# Fitting a nanobody to a methionine-rich surface

Methionine is flexible and greasy, and a surface rich in it offers a binder plenty of nonpolar contact but little fixed shape. This site, on a GYD domain-containing protein from a Deltaproteobacteria bacterium, spreads methionines across helices and strands, with charged residues close by. A nanobody must cover the greasy parts while accommodating the charges.

All structures and binding changes here are computed by a model that scores predicted interfaces, and none is measured.

Target: MIQINNAKLLKGYDHWKNEFEKESNIQMRERAGIKVLAYGWNEERERMYSVVEIESPESVKQVLMSPEGMQAIQDAGVDMTSMEMIPLT

Starting nanobody: QVQLAETGGGLVQPGGARTLSCAASESPYSTVSMGWYRQAPGKPRELVAEIILKNTINYGDSLKGRFTISRDNAANTVNLQMNNLAPEDTALYYCNAHYWRSRGVVEYWGQGTQVTVSS

In silico complex, binder last:
């Protein structure tokens, strides 16, 4: 399934982008079955946007609940309370 | 602090139907998952049905086809329609949710609502 994610960032976009592009985070997303199609910053809304294809929602759930996944989200500075996930059909 | 309130439990005849409702005190649009678990006396808690990442439904192994989960985002509720109930479905049914928080994912449980299927 394809999904648009967007969220506020607590540590700024450049910090988030550096974390997002780390090899360890790329590998974590690959193990979870997440394919990143696009990502960027929306200046007017002050939000990060990403477009992802999800192969296994159950595997994504387990990664996000794992200590490693929770740490990666925290290190990237994503404000998870602001996060919106918009499925595309 | 999210509060999850279950309703709809009670006594039902074999072959009967019931709808359980879980009202969340916060919008479920911030959830990783939301759904239902059950625990029969002397048995481990088991998944009944859940909604993952807004629109993916996962049913417990033997429950697909008899049970249907749905979500009403405007009402902040997750509903479980149970059909063709049997004595084996007697259990305490719990609402469960995993919410996104600024420091990670947090799990919440309801108090549970008893469903009893009797002869």
């Amino acid at each position: 399934m394809i999904q648009i994610n967007n969220a506020k960032l607590l540590k700024g976009y450049d910090h988030w982008k550096n974390e997002f592009e780390k090899e360890s985070n790329i590998q974590m997303r690959e193990r979870a079955g997440i394919k990143v199609l696009a990502y960027g910053w929306n200046e007017e809304r002050e939000r990060m946007y990403s477009v992802v294809e999800i192969e296994s929602p159950e595997s994504v759930k387990q990664v996000l609940m794992s200590p490693e996944g929770m740490q990666a989200i925290q290190d990237a500075g994503v404000d998870m309370t602001s996060m919106e996930m918009i499925p595309l059909t | 602090q999210v509060q999850l309130a279950e309703t709809g439990g009670g006594l039902v005849q074999p072959g009967g139907a019931r709808t359980l409702s879980c009202a969340a005190s916060e919008s479920p649009y911030s959830t990783v998952s939301m759904g239902w678990y059950r625990q029969a006396p002397g048995k481990p808690r088991e998944l009944v049905a859940e909604i993952i990442l807004k629109n993916t439904i996962n049913y417990g192994d033997s429950l697909k086809g008899r049970f249907t989960i749905s979500r009403d985002n405007a009402a902040n509720t997750v509903n479980l329609q149970m059909n063709n109930l049997a004595p084996e479905d007697t259990a305490l049914y719990y609402c469960n949710a995993h919410y996104w928080r600024s420091r990670g994912v947090v799990e919440y449980w309801g108090q549970g609502t008893q469903v009893t299927v009797s002869s």

Numbering is sequential along each chain. Every substitution is in the nanobody, and each design is built on and compared with the baseline, the best design so far.

## Y29F/S33G/V105T

In CDR1, Y29 grazes target T81 and S33 rests against target K61. V105 in CDR3 brushes target L64, M65 and M70. The design is inferior by the score and has no reliable placement. A looser CDR1 or a hydroxyl beside greasy residues could be responsible.

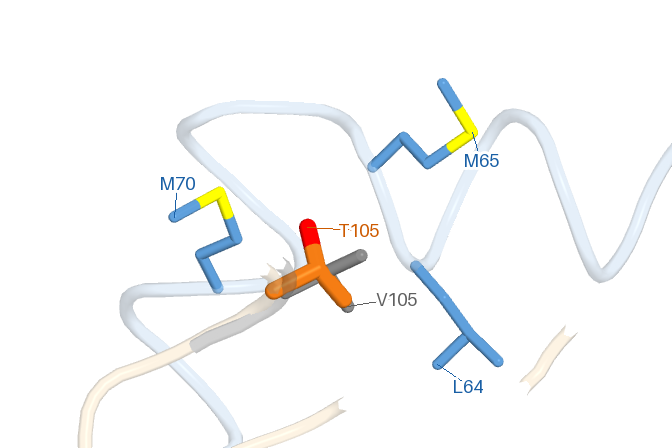
V105T is overlaid on the earlier pose near L64, M65 and M70, with the old side chain gray, the new one orange and target residues blue. Only one of the repeated predictions is pictured each time, with dashes for its possible hydrogen bonds; the text goes by what most predictions agree on, which may be fewer bonds.

## S33R/I52P/L53V

S33 meets target K61, while in CDR2, I52 lies against target P57 and K61, and L53 against M85. The score rates this design inferior. Its pose is uncertain, but arginine may repel the lysine, and proline may distort CDR2.

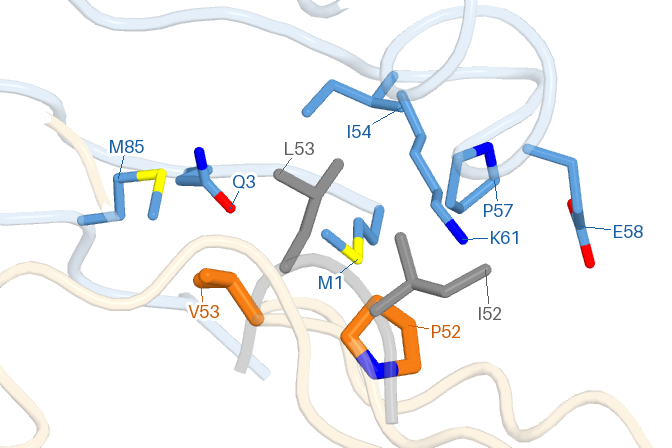
L53V and I52P are overlaid on the earlier pose near target P57, K61 and M85.

## N55F

N55 in CDR2 has no lasting contact with the target. With phenylalanine here, the design is superior by the score and becomes the baseline. F55 lies along target strand residues E84, M85 and I86, and nanobody T56 gains a hydrogen bond to target Q3. The ring probably helps by covering exposed nonpolar surface.

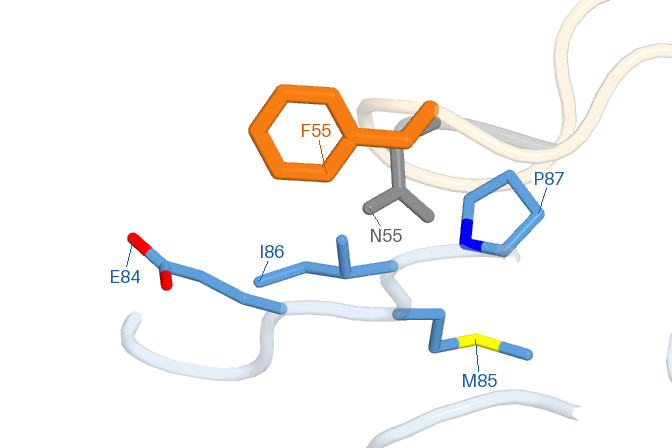
N55F is shown beside target E84, M85, I86 and P87, with the old binder overlaid on the new pose.

## I52V/H98Q

I52 touches target P57 and K61, and H98 in CDR3 touches target M65. By the score the pair is far inferior, and the model cannot place it with confidence. Shortening the isoleucine or removing the histidine ring may weaken the fit against the target's helices.

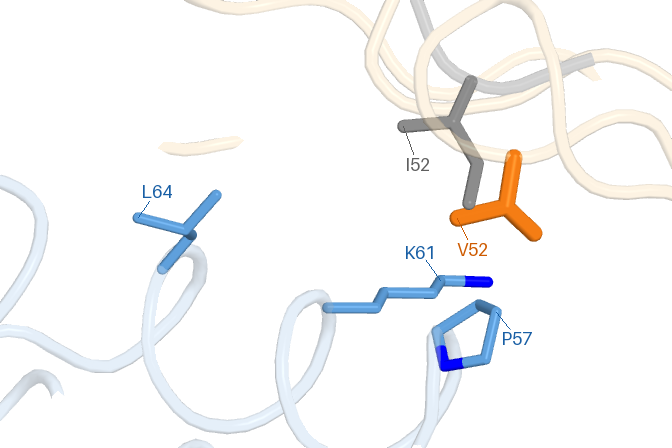
I52V is shown with target P57, K61 and L64.

## E50Y/I52E

E50 in CDR2 forms a salt bridge with target K61, although it also lies near the like-charged E58. I52 covers target P57 and K61. This design proves far inferior by the score, with no dependable pose. Tyrosine cannot form the salt bridge, and glutamate puts charge into a largely nonpolar contact, so either could hurt.

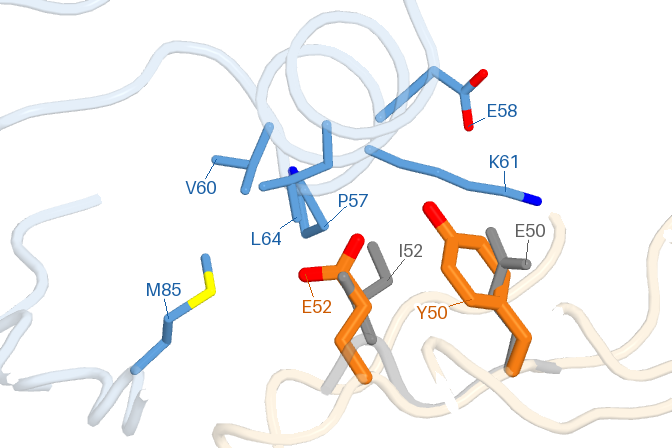
I52E and E50Y are overlaid on the earlier pose near target P57, E58 and K61.

## H98N

H98 leans on target M65. On its own, this substitution is inferior by the score. N98 still reaches M65, but the pose shifts: nanobody V32 and L53 lose target L64, and L53 loses M80, though other contacts form. The histidine ring may help seat the nanobody over this greasy patch.

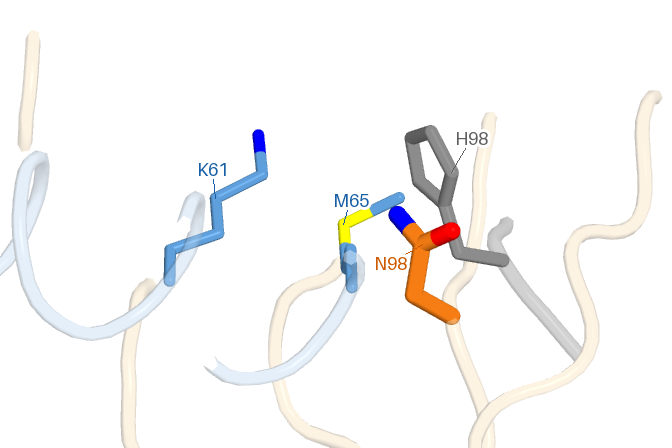
H98N is shown with target K61 and M65.

## E50D/L53F

E50 pairs with target K61, and L53 sits among target L64, M80, M83 and M85. The score finds this design superior, making it the baseline.

D50 keeps the salt bridge. F53 keeps the leucine's partners, adds target E84 and forms a backbone-to-backbone hydrogen bond with M85. Nanobody T56 also bonds to the M85 backbone, and K54 to that of M83. Closer pairing of CDR2 with the target strand probably explains the gain, though neither substitution can be credited alone.

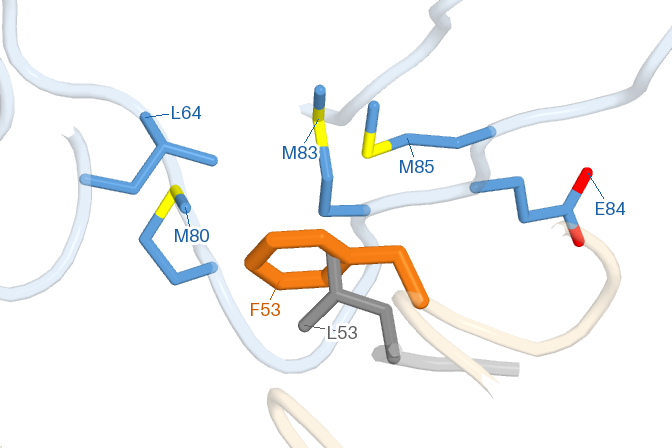
L53F is shown among target L64, M80, M83, E84 and M85.

## S30Y/K54S/V105P

S30 in CDR1 skims target T81. K54 hydrogen-bonds to the backbone of target T81 and M83 and lies against E84, while V105 touches target M70. The result is far inferior by the score.

Y30 and P105 still meet T81 and M70, but S54 has no stable partner, and nanobody F53 loses its backbone bond to M85. Serine is probably too short to anchor CDR2, although the other substitutions may contribute.

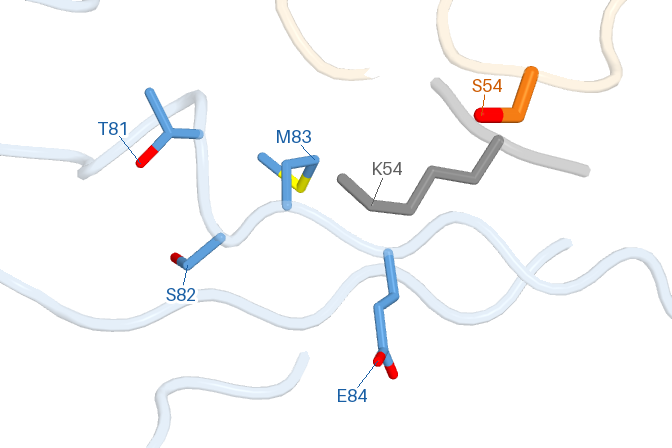
K54S is shown beside target T81, S82, M83 and E84.

## I52Y/K54R/T56I

I52 contacts target P57 and K61, and K54 holds the backbone of target T81 and M83. T56 touches target P57 and hydrogen-bonds to Q3 and the M85 backbone. Together the substitutions are far inferior by the score, and no clear pose emerges. All three side chains grow, which may crowd CDR2.

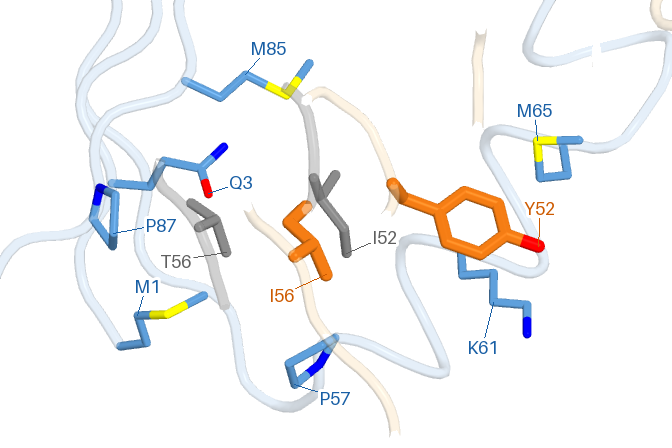
T56I and I52Y are shown near target Q3, P57, K61 and M85.

## T56N

T56 sits between target Q3, P57 and M85. This single change makes the design far inferior by the score, with no trustworthy placement. Asparagine can still form hydrogen bonds, so the loss may lie in threonine's methyl group and compact, beta-branched shape, which suits an extended backbone.

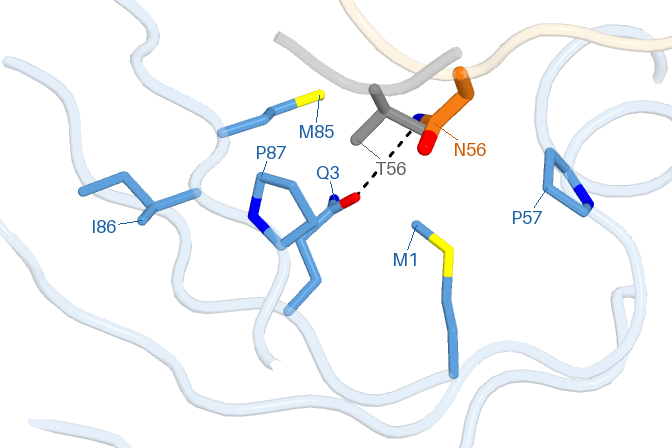
T56N is shown near target Q3, P57 and M85.

## S33T/H98R

S33 now only brushes target K61, and H98 rests on target M65. The score marks this design as far inferior, and its pose is unresolved. A long, positive arginine may fit poorly against methionine, though the added bulk of threonine could also matter.

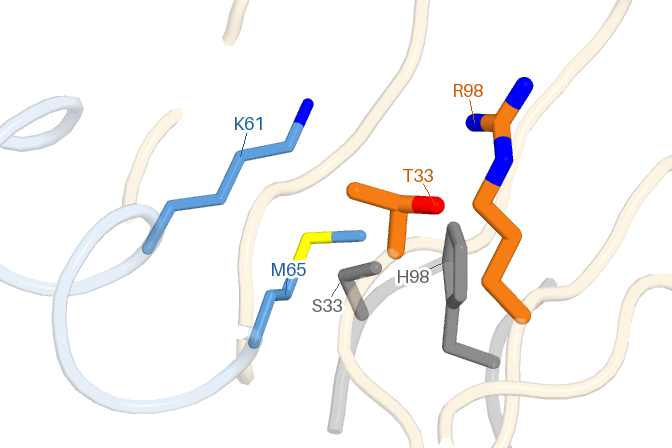
H98R and S33T are shown with target K61 and M65.

## Y29W/F53V/T56V

Y29 grazes target E84, and F53 spans target L64, M80 and M83 through M85. T56 touches target P57 and bonds to Q3 and M85. Superior by the score, this design becomes the baseline.

W29 has no regular target contact. V53 gives up L64 and M80 but keeps the strand contacts and backbone bond, while nanobody V32 regains L64. V56 loses the threonine's hydrogen bonds and nestles against P57 and M85. Small, branched, nonpolar residues may suit this strand, and shape seems to matter more than polarity at position 56. The individual contributions remain unknown.

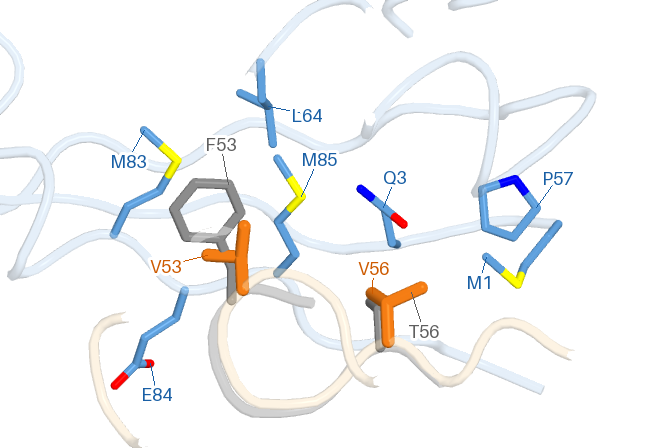
F53V and T56V are shown near target P57, L64, M83, E84 and M85.

## S30G/I52K/S102N

S30 contacts target T81, I52 covers target P57 and K61, and S102 in CDR3 just reaches target Q74. The design comes out far inferior by the score and cannot be placed reliably. Repulsion between the new lysine and target K61 is one plausible cause.

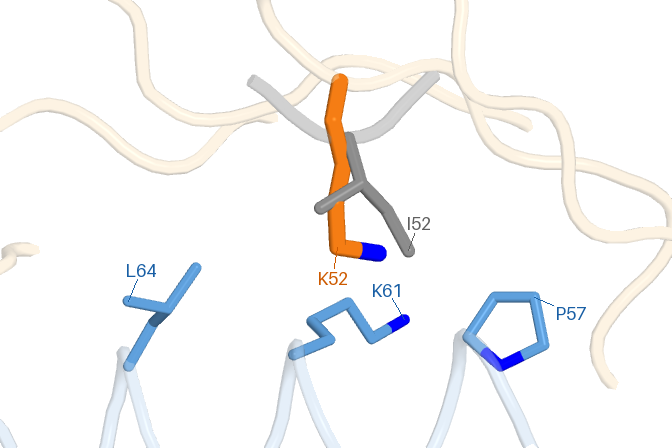
I52K is overlaid on the earlier pose near target P57, K61 and L64.

## D50E/V53L/K54F

D50 pairs with target K61, V53 follows the target strand from M83 to M85, and K54 bonds to the backbone of target T81 and M83. By the score, this combination is inferior.

E50 keeps the salt bridge, but the pose shifts. L53 leaves the strand for target L64, M70 and I73, and F54 touches M80, T81 and M83 without lysine's hydrogen bonds. The new greasy contacts apparently do not make up for the lost strand pairing.

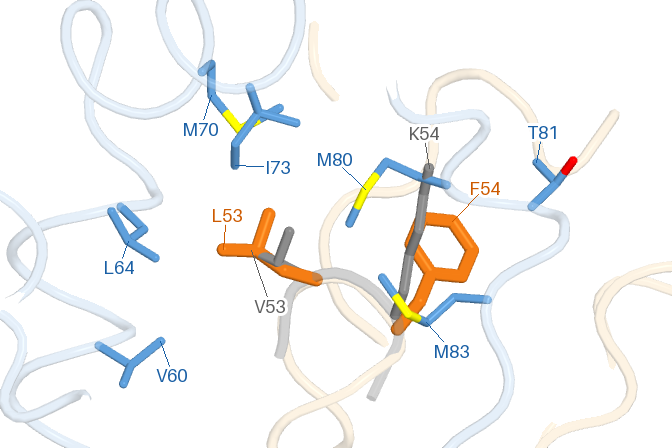
V53L and K54F are shown near target L64, M70, M80 and M83, with the old binder overlaid on the new pose.

## S30A/D50L/W100M

S30 touches target T81, D50 pairs with target K61, and W100 in CDR3 covers target L64, M70 and M80. The score judges the design far inferior, and no credible pose is found. Losing the salt bridge, the broad tryptophan ring or both is the likely cost.

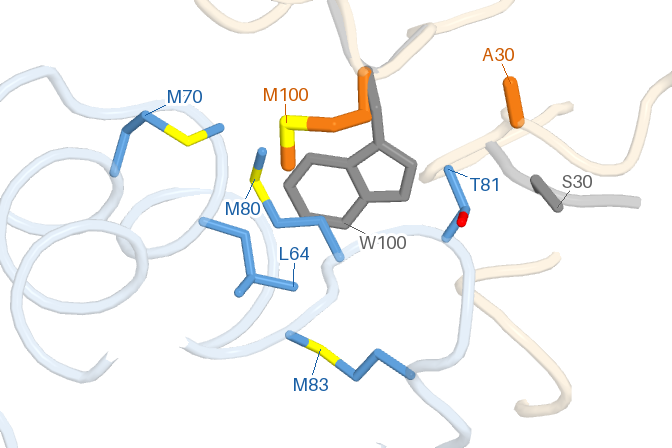
W100M and S30A are overlaid on the earlier pose near target L64, M70, M80 and T81.

## S33G/F55L

S33 lies against target K61, and F55 along target E84, M85 and I86. This pair is far inferior by the score, with an uncertain pose. Leucine may cover the strand less well, but glycine, present in an earlier inferior design too, could be responsible instead.

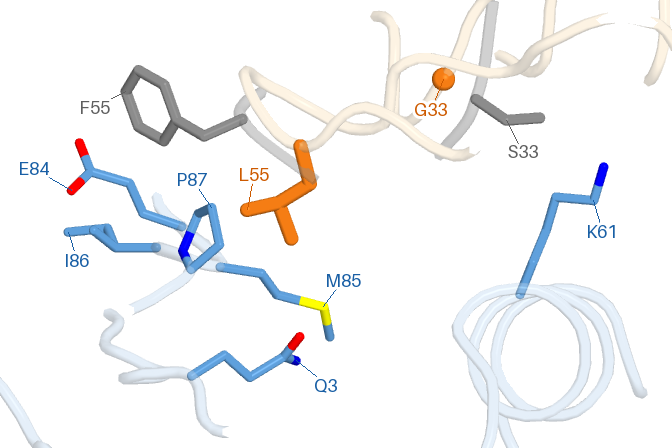
F55L and S33G are overlaid on the earlier pose near target K61, E84, M85 and I86.

## What this target wants from a binder

The best design carries Y29W/E50D/L53V/N55F/T56V. It is far superior to the start by the score, and its predicted interface is moderately confident.

Final nanobody: QVQLAETGGGLVQPGGARTLSCAASESPWSTVSMGWYRQAPGKPRELVADIIVKFVINYGDSLKGRFTISRDNAANTVNLQMNNLAPEDTALYYCNAHYWRSRGVVEYWGQGTQVTVSS

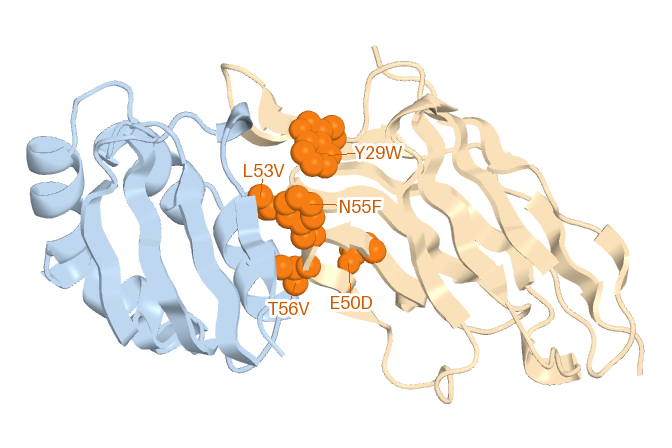
The final complex shows the target in pale blue and the nanobody in pale orange, with side chains that differ from the start as orange spheres.

The predictions favor a CDR2 that runs along target M83 through I86. They favor a residue at nanobody position 53 that keeps the backbone bond to M85, lysine at 54 to reach the target backbone, phenylalanine at 55, and compact valine or threonine at 56. Only F55 is a gain isolated by a single substitution.

On the helical side, they favor an acid at nanobody position 50 for target K61, isoleucine at 52 against P57, and small serine at 33. H98 and W100 supply rings for the patch formed by target L64, M65, M70 and M80.

They disfavor asparagine at 56 or 98. Designs that remove the acid at 50, replace I52 or K54, or put positive charge near target K61 also lose predicted binding, although those changes always come with others. Above all, the predictions argue against trading the strand pairing for extra greasy contact elsewhere.